Designing a nanobody against a PqqD family protein

The target is a PqqD family protein from Erythrobacteraceae; the sequence shown may be just one domain of it.

Target sequence: MAMIRKAASDIIETDVDDETIIVSLESGEMFSLSGTARAIWEKLEAGMDESDLVDALTDEFEVEEEVLRADLAKFLADSREAGLIES

Starting binder, a nanobody of 124 residues: QVQLQESGGGLVQTGGSLRLSCKASGRTSGIDVMAWSRQAPGKQREFVASIAWRIGYSYYSGSVKGRFTVSRDNAKETVYLQMNDLKPEDSAVYYCAADEGSELFRPSDDYAYWGRGTQVTVSS

The two are predicted to dock like this:
């Protein structure tokens, strides 16, 4: 079970127009999420494992599952490295 | 190969704004990240901002946080850097960079493709 959760106590989020802005409390670094990345981020509000996330995103977007899995894996790896999601 | 061409640089007063463009051409289907770096005379090149090519997420250095915005138009294979509230210390040659499979936070020296740069000069 690979539950993916936001590092909520380590970040500040705010919505500006159609983007979500995230600032790391520890590093002060700033991130901006739009489009598909924002949709992924919103689905993590209550936590979700990766397979459920893929299912939810393929239901929402008209995209090949294989392409989506690659894009999701990269986004999760980057987000984990940046401290936006829990290890 | 991928070729990158920056445009939009120029002279602007302190507090002003500029929008840089970087057009990618060639075999661009493999690009995963595009970035902006800058180099002032006598200084090392420094990272400014990056954006994931296929999914819309971006990262900003602390020095430009809140003042600069990176965005993309995949249909035009172009990324933009909107620079607001410009300061004299933002004066530099701004370089566009790109890579395949790179992490979003990678230092500017690690990108596989670089443009020739565009000069930004902020007068006091």
């Amino acid at each position: 079970m690979a539950m993916i959760r936001k590092a909520a106590s380590d970040i500040i989020e705010t919505d500006v127009d159609d983007e979500t802005i995230i600032v790391s409390l520890e590093s002060g670094e700033m991130f901006s999420l739009s489009g598909t990345a924002r949709a992924i981020w919103e689905k993590l509000e209550a936590g979700m494992d990766e397979s459920d996330l893929v299912d939810a995103l393929t239901d929402e977007f008209e995209v090949e599952e294989e392409v989506l899995r690659a894009d999701l894996a990269k986004f999760l790896a980057d987000s984990r490295e940046a401290g936006l999601i829990e290890s | 190969q991928v070729q990158l061409q920056e445009s939009g640089g120029g002279l602007v007063q302190t507090g002003g704004s500029l929008r840089l463009s970087c057009k990618a051409s060639g075999r661009t289907s493999g690009i995963d990240v595009m970035a902006w770096s800058r180099q002032a005379p006598g200084k090392q090149r420094e990272f400014v901002a990056s954006i994931a090519w296929r999914i819309g997420y971006s990262y900003y250095s602390g020095s430009v946080k809140g003042r600069f915005t990176v965005s993309r138009d995949n249909a035009k294979e172009t990324v933009y850097l909107q620079m607001n509230d410009l300061k004299p210390e933002d004066s530099a040659v701004y370089y566009c960079a790109a890579d395949e499979g790179s992490e979003l936070f990678r230092p500017s020296d690690d990108y596989a493709y670089w443009g020739r740069g565009t000069q930004v000069t902020v007068s006091s």

Numbering runs sequentially along each chain and follows no antibody scheme. The target's site combines a strand spanning G28 to L33, a short turn leading to helical T36 and A37, and a helical face running from D71 to A82. Initially, the binder's CDR2 and adjoining framework pair with the strand through backbone hydrogen bonds, while CDR1, CDR2 and CDR3 all reach the helical face. Every structure and outcome here is computed, and none comes from measurement.

Each candidate is made from the running best and compared with it. Edits are always in the binder.

1. The variant with Y to D at position 57 and S to G at position 102 is dropped: it is predicted to bind far worse. In the starting binder, Y57 of CDR2 rests against the target's L33, A37, F75 and D78 and hydrogen-bonds to D78, while S102 of CDR3 hydrogen-bonds to K74 through backbone. The candidate cannot be placed reliably. A carboxylate among greasy side chains and beside D78 is a plausible cause, though the edits are not separated.

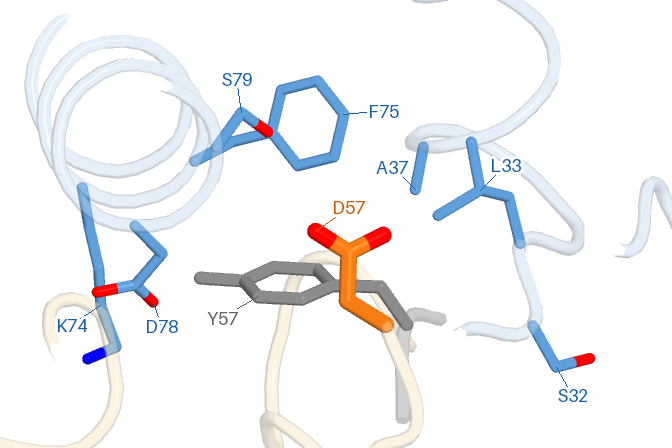
Y to D at position 57, overlaid on the earlier pose near L33, F75 and D78, with the old side chain gray, the new one orange and target residues blue. Only one of the repeated predictions is pictured each time, with dashes for its possible hydrogen bonds; the text follows the consensus of the predictions, so the two can differ.

2. With D to E at position 32 and S to E at position 102, the binder likely ranks below the running best. In CDR1, E32 turns a simple contact with the target's K74 into a salt bridge. E102 lies against that lysine without the former hydrogen bond, and the binder's F105 leaves the target's A82. A new charge pair evidently does not guarantee a net gain.

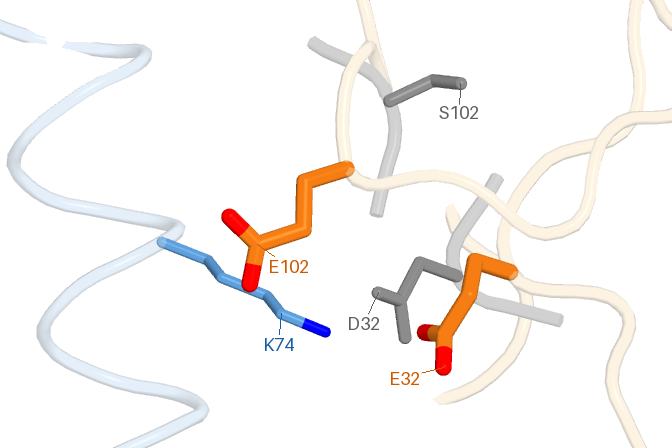
D to E at position 32 and S to E at position 102, beside the target's K74.

3. If Y to H at position 57 and F to V at position 105 are introduced, the predicted verdict for binding is severe impairment. F105 of CDR3 normally covers the target's F31, D78 and A82. With both large rings replaced, no dependable binding arrangement emerges. Lost nonpolar surface may be responsible, at either position or both.

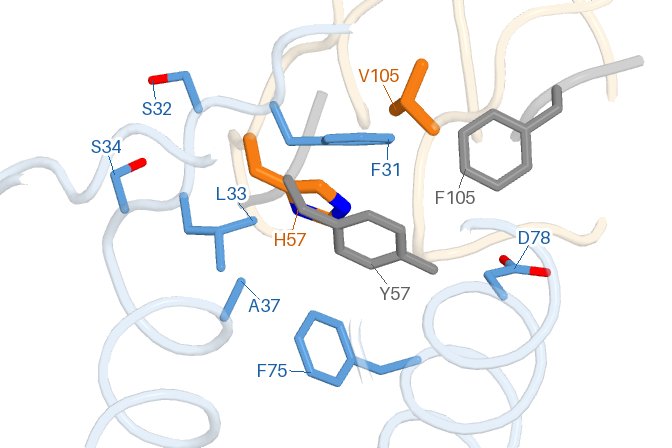
Y to H at position 57 and F to V at position 105, near the target's F31, L33, F75 and D78.

4. When introduced into this binder, Y to F at position 57 greatly improves predicted binding, and the candidate becomes the running best. Removing the hydroxyl gives up the hydrogen bond to the target's D78, and the ring now nestles among F31, L33 and F75. Nearby, the binder's I55 gains a backbone hydrogen bond with the target's T36, although a few contacts elsewhere lapse. The inference is that a wholly nonpolar ring seats better in this hydrophobic pocket.

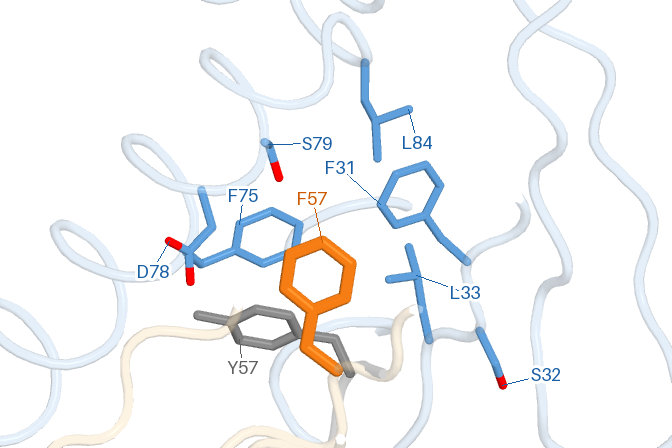
Y to F at position 57, among the target's F31, L33, F75 and D78.

5. The variant with I to L at position 55 and F to Y at position 57 is predicted to bind worse and is set aside. Y57 regains its bond to the target's D78 but leaves F31. In CDR2, I55 makes backbone hydrogen bonds with the target's T36 and A37 and touches T36, D71 and F75; leucine loses those bonds and F75. The previous candidate already counts against tyrosine, so leucine's share is uncertain.

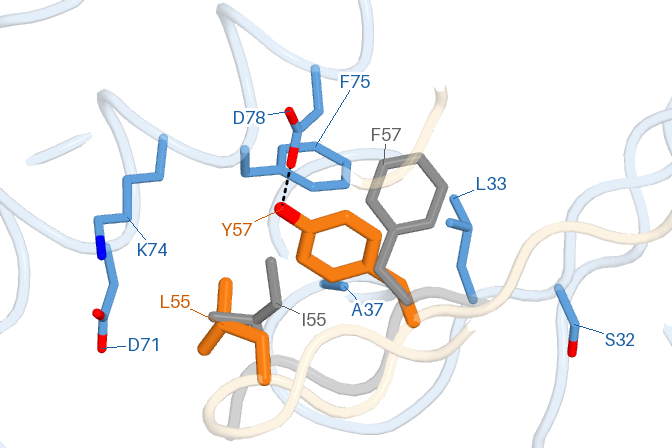
I to L at position 55 and F to Y at position 57, near the target's L33, D71, F75 and D78.

6. With I to G at position 55, the binder likely ranks far below the running best. No trustworthy placement is found. Glycine removes the side chain lying between the target's T36, D71 and F75 and makes the backbone more flexible, so isoleucine probably both fills space and steadies the loop.

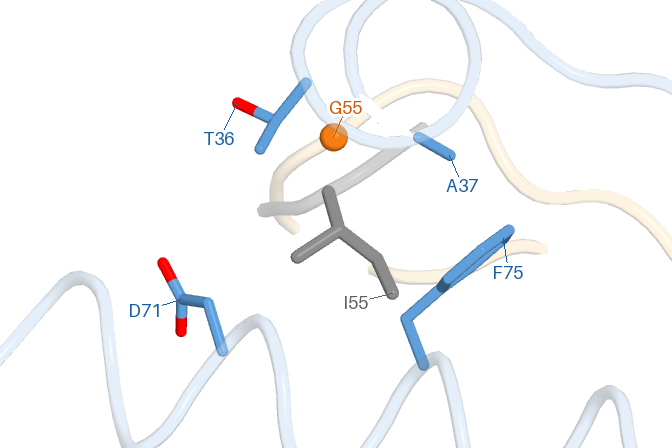
I to G at position 55, overlaid on the earlier pose beside the target's T36, A37, D71 and F75.

7. If R to S at position 54 and F to W at position 105 are introduced, the expected verdict is a large loss of binding. The salt bridge from R54 of CDR2 to the target's D71 becomes a hydrogen bond from serine. W105 keeps no steady hold where phenylalanine covered F31, D78 and A82, perhaps because the larger ring does not fit. Either loss could matter.

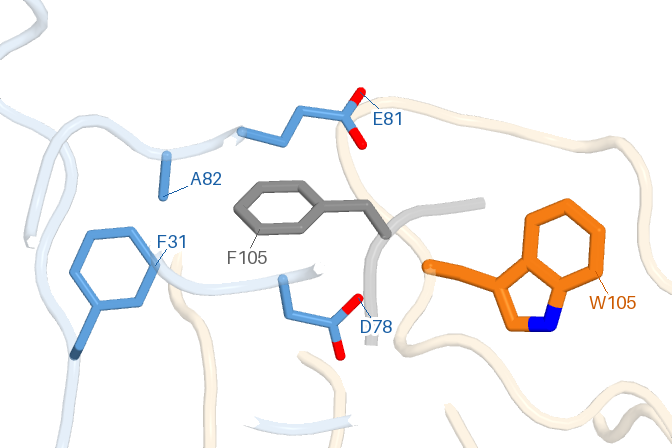
F to W at position 105, near the target's F31, D78, E81 and A82.

8. When introduced together, S to A at position 58 and F to Y at position 105 improve predicted binding, and both are carried forward. In CDR2, A58 keeps the backbone pairing with the target's S32. Y105 stays against F31 and A82, adds E29 and E81, and hydrogen-bonds to E29. A hydroxyl seems to suit this acidic rim, though neither edit is tested alone.

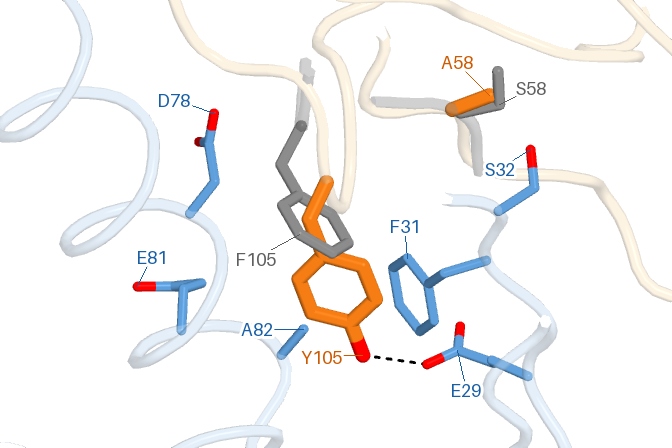
S to A at position 58 and F to Y at position 105, with the target's E29, F31, S32, E81 and A82.

9. The variant with R to L at position 54 is rejected, as it is predicted to bind far worse. Leucine only grazes the target's T36 and D71, and the binder's I55 slips off A37. With no other edit present, this is good evidence that arginine matters here, most likely through its salt bridge to D71.

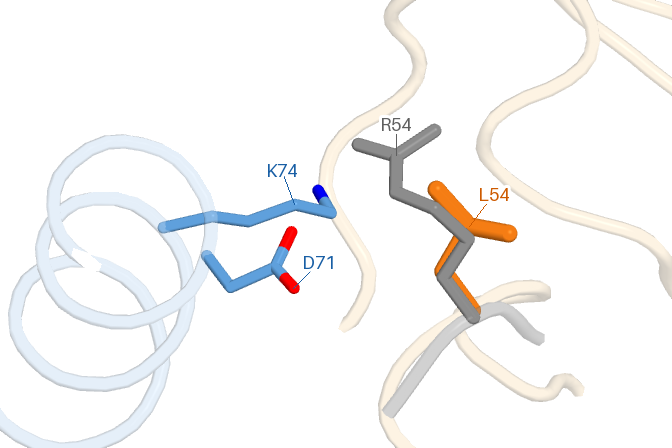
R to L at position 54, beside the target's D71 and K74.

10. With S to E at position 102 and Y to P at position 105, the binder likely ranks well below the running best. Position 102 merely brushes the target's K74 before and after. Proline touches D78 but abandons tyrosine's bond to E29 and its cover of F31, E81 and A82. Neighboring binder residues pick up helix contacts, which apparently fail to compensate.

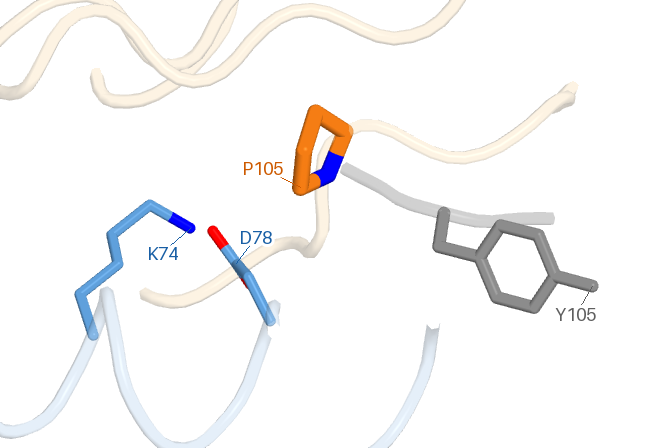
Y to P at position 105, with the old binder overlaid on the new pose near the target's K74 and D78.

11. If I to W at position 55 and E to D at position 103 are introduced, the computed verdict for binding is strong impairment. Tryptophan reaches the target's I40 and L72 but loses F75 and the backbone bond with T36. In CDR3, D103 puts negative charge close to the target's D78, which glutamate hardly approached. Both the bulk and the repulsion are suspects.

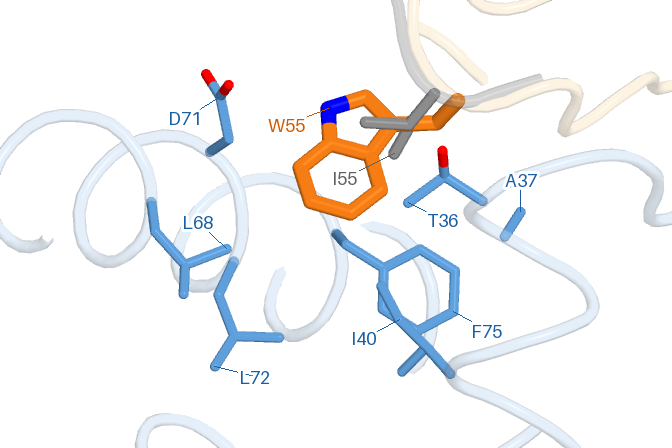
I to W at position 55, among the target's T36, A37, I40, D71, L72 and F75.

12. When introduced into this binder, D to N at position 32 impairs predicted binding. In the running best, D32 forms a salt bridge with the target's K74; asparagine scarcely meets it. The two side chains are similar in size, so the missing charge is the likely explanation.

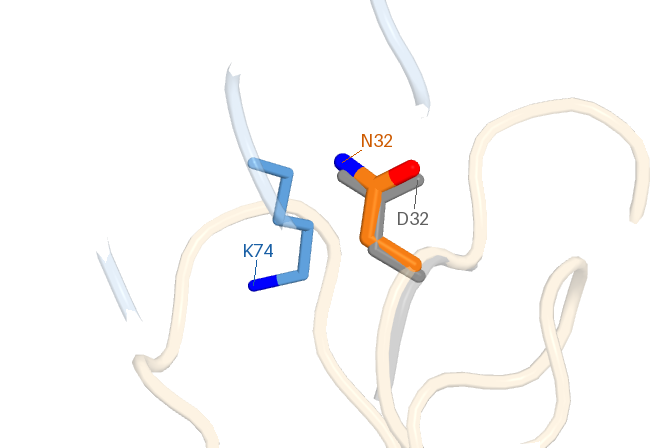
D to N at position 32, beside the target's K74.

13. The variant with L to A at position 104 and Y to D at position 105 is discarded, with much weaker binding predicted. L104 of CDR3 leans on the target's D78 and hydrogen-bonds to it through backbone, whereas alanine only skims the helix. D105 has no lasting contact, as might be expected of a short acid facing the target's E29 and E81.

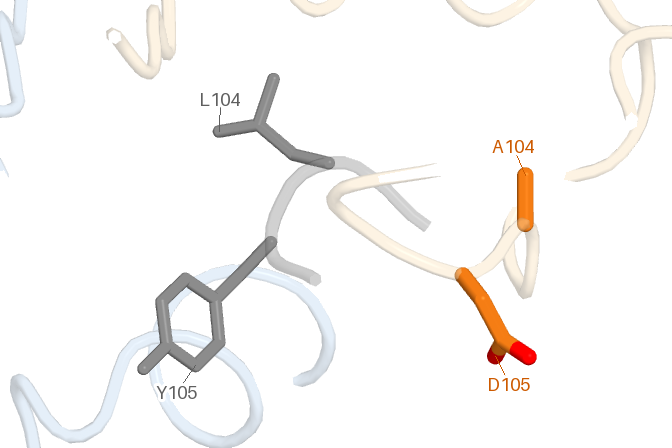
L to A at position 104 and Y to D at position 105, with the old binder overlaid on the new pose and no target residue close enough to draw.

14. With R to K at position 54 and Y to L at position 105, the binder likely ranks far beneath the running best. Lysine keeps the positive charge yet hardly reaches the target's D71, suggesting that arginine's length and forked tip matter. L105 touches D78 and gives up tyrosine's partners, including E29 and F31. The cost cannot be divided between the edits.

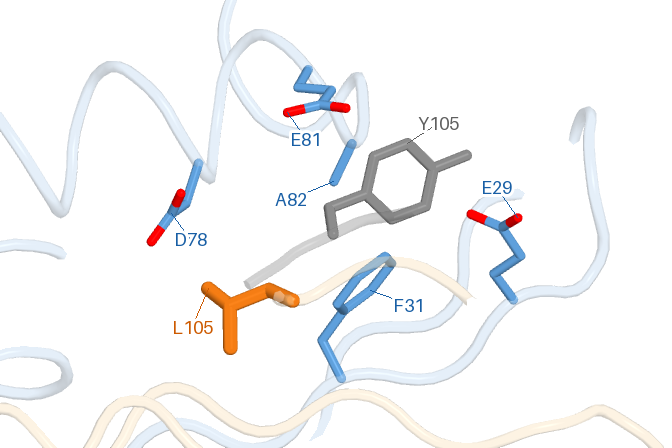
Y to L at position 105, near the target's E29, F31, D78, E81 and A82.

15. If I to G at position 55 and F to M at position 57 are introduced, the predicted verdict is a steep fall in binding. G55 retains only the backbone bond with the target's A37. Methionine touches most of the pocket but misses L84, which F57 reaches in the running best. Glycine was very costly alone, so it could account for much of this result.

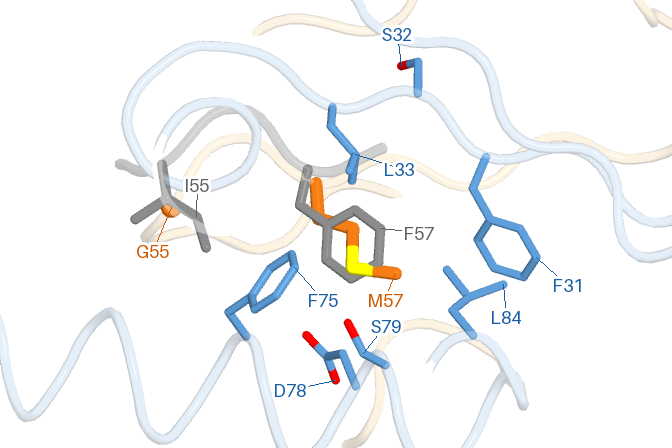
I to G at position 55 and F to M at position 57, with the target's F31, L33, F75 and L84.

16. When introduced together, R to Y at position 54 and Y to H at position 105 impair predicted binding. Y54 trades the salt bridge for contacts along the target's D71, K74 and F75, with hydrogen bonds to the helix backbone and D78. Meanwhile, the binder's I55 loses its backbone bonds with T36 and A37, and H105 keeps F31 and A82 but loses E29 and E81. The new contacts seem not to repay these losses.

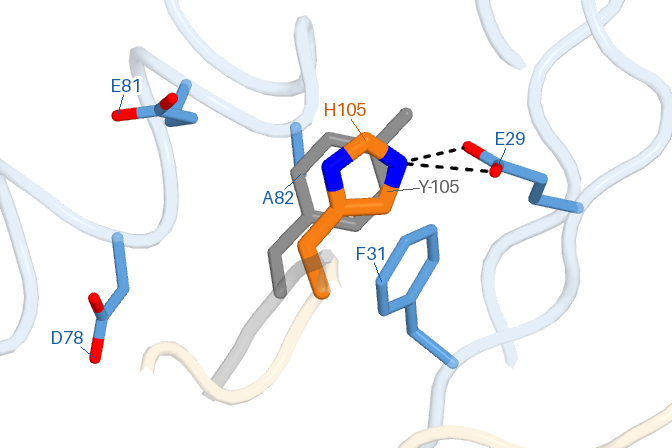
Y to H at position 105, near the target's E29, F31, E81 and A82.

17. The variant with F to M at position 57 and S to E at position 102 is predicted to bind worse and is not kept. Methionine holds the target's L33, F75 and D78 but misses F31 and L84. Like serine, E102 is only marginally in touch with K74. A flexible chain may fill the pocket less well than a ring, although glutamate could also contribute.

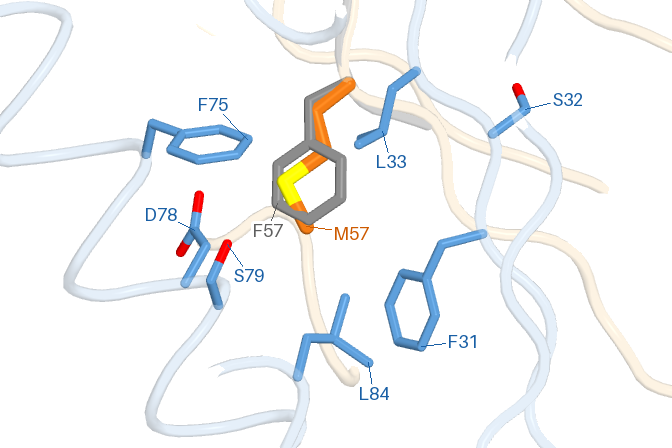
F to M at position 57, among the target's F31, L33, F75 and L84.

18. With I to Y at position 55, the binder likely ranks a long way below the running best. Tyrosine reaches the target's K74 and hydrogen-bonds to D78, but loses side-chain contact with A37 and the backbone bond with T36. Leucine, tryptophan and glycine also lose that bond wherever a placement is available, which suggests that isoleucine's compact, branched shape positions this backbone.

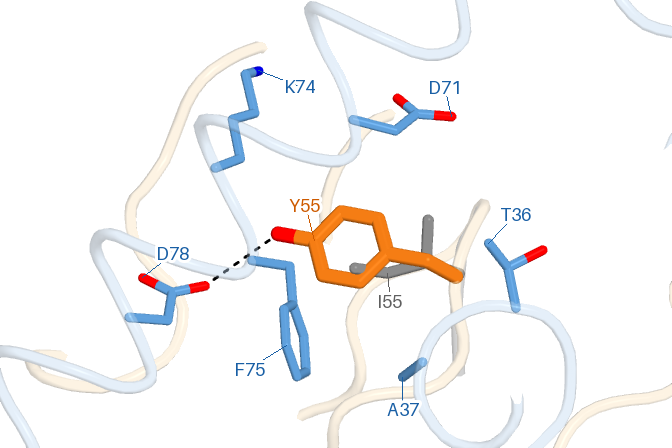
I to Y at position 55, with the target's T36, A37, D71, K74, F75 and D78.

19. If E to R at position 103 and A to D at position 112 are introduced, the predicted verdict for binding is improvement, and both edits are kept. Where glutamate only brushed the target's D78, R103 forms a salt bridge with E81. Position 112 of CDR3 has no steady target contact either way. Charge reversal opposite an acidic helix is the natural explanation, but an indirect effect of D112 cannot be excluded.

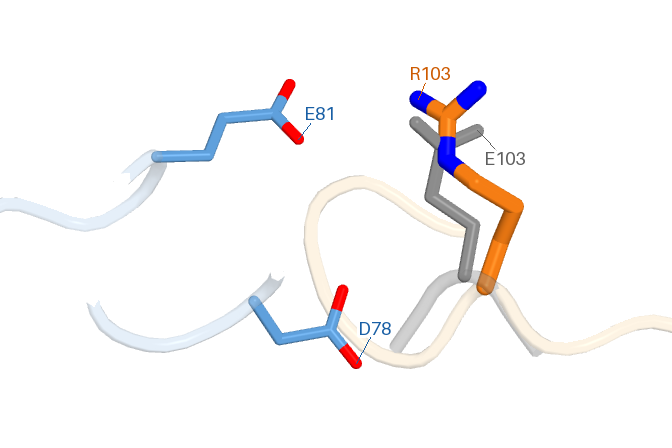
E to R at position 103, beside the target's D78 and E81.

This last candidate is the best overall. It carries F57, A58, R103, Y105 and D112, has a confidently modelled interface, and is predicted to bind far better than the starting binder.

Final sequence: QVQLQESGGGLVQTGGSLRLSCKASGRTSGIDVMAWSRQAPGKQREFVASIAWRIGFAYYSGSVKGRFTVSRDNAKETVYLQMNDLKPEDSAVYYCAADEGSRLYRPSDDYDYWGRGTQVTVSS

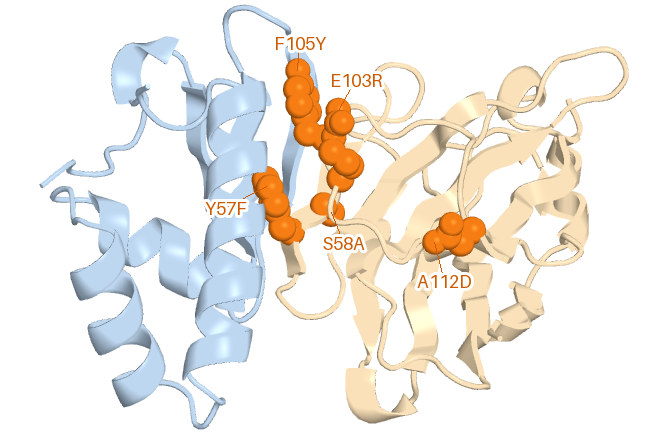
The final complex, with the target pale blue, the binder pale orange and side chains that differ from the start as orange spheres.

The predictions favor a binder that pairs its backbone with the target's strand and fills the hydrophobic pocket beside it. Binder residues G56, A58 and Y60 make the backbone pairing with the target's S34, S32 and M30. Position 57 does best with phenylalanine against F31, L33, F75 and L84, and position 55 with isoleucine at the start of the helix bearing T36 and A37.

Around this core, the predictions favor matched polar partners: the binder's R54 for the target's D71 and D32 for K74. With less certainty, because they arrive in paired edits, they also favor R103 for E81 and Y105 for E29 and F31.

They argue against polar groups at position 57, glycine or bulky rings at 55, replacing arginine at 54, and removing the charge at 32. Acids facing the target's D78 and E81 also look unfavorable, as do nonaromatic residues or tryptophan at position 105, though these appear only alongside other edits. An added contact seems to be worth little when it disturbs the backbone bonds or the seating of the core.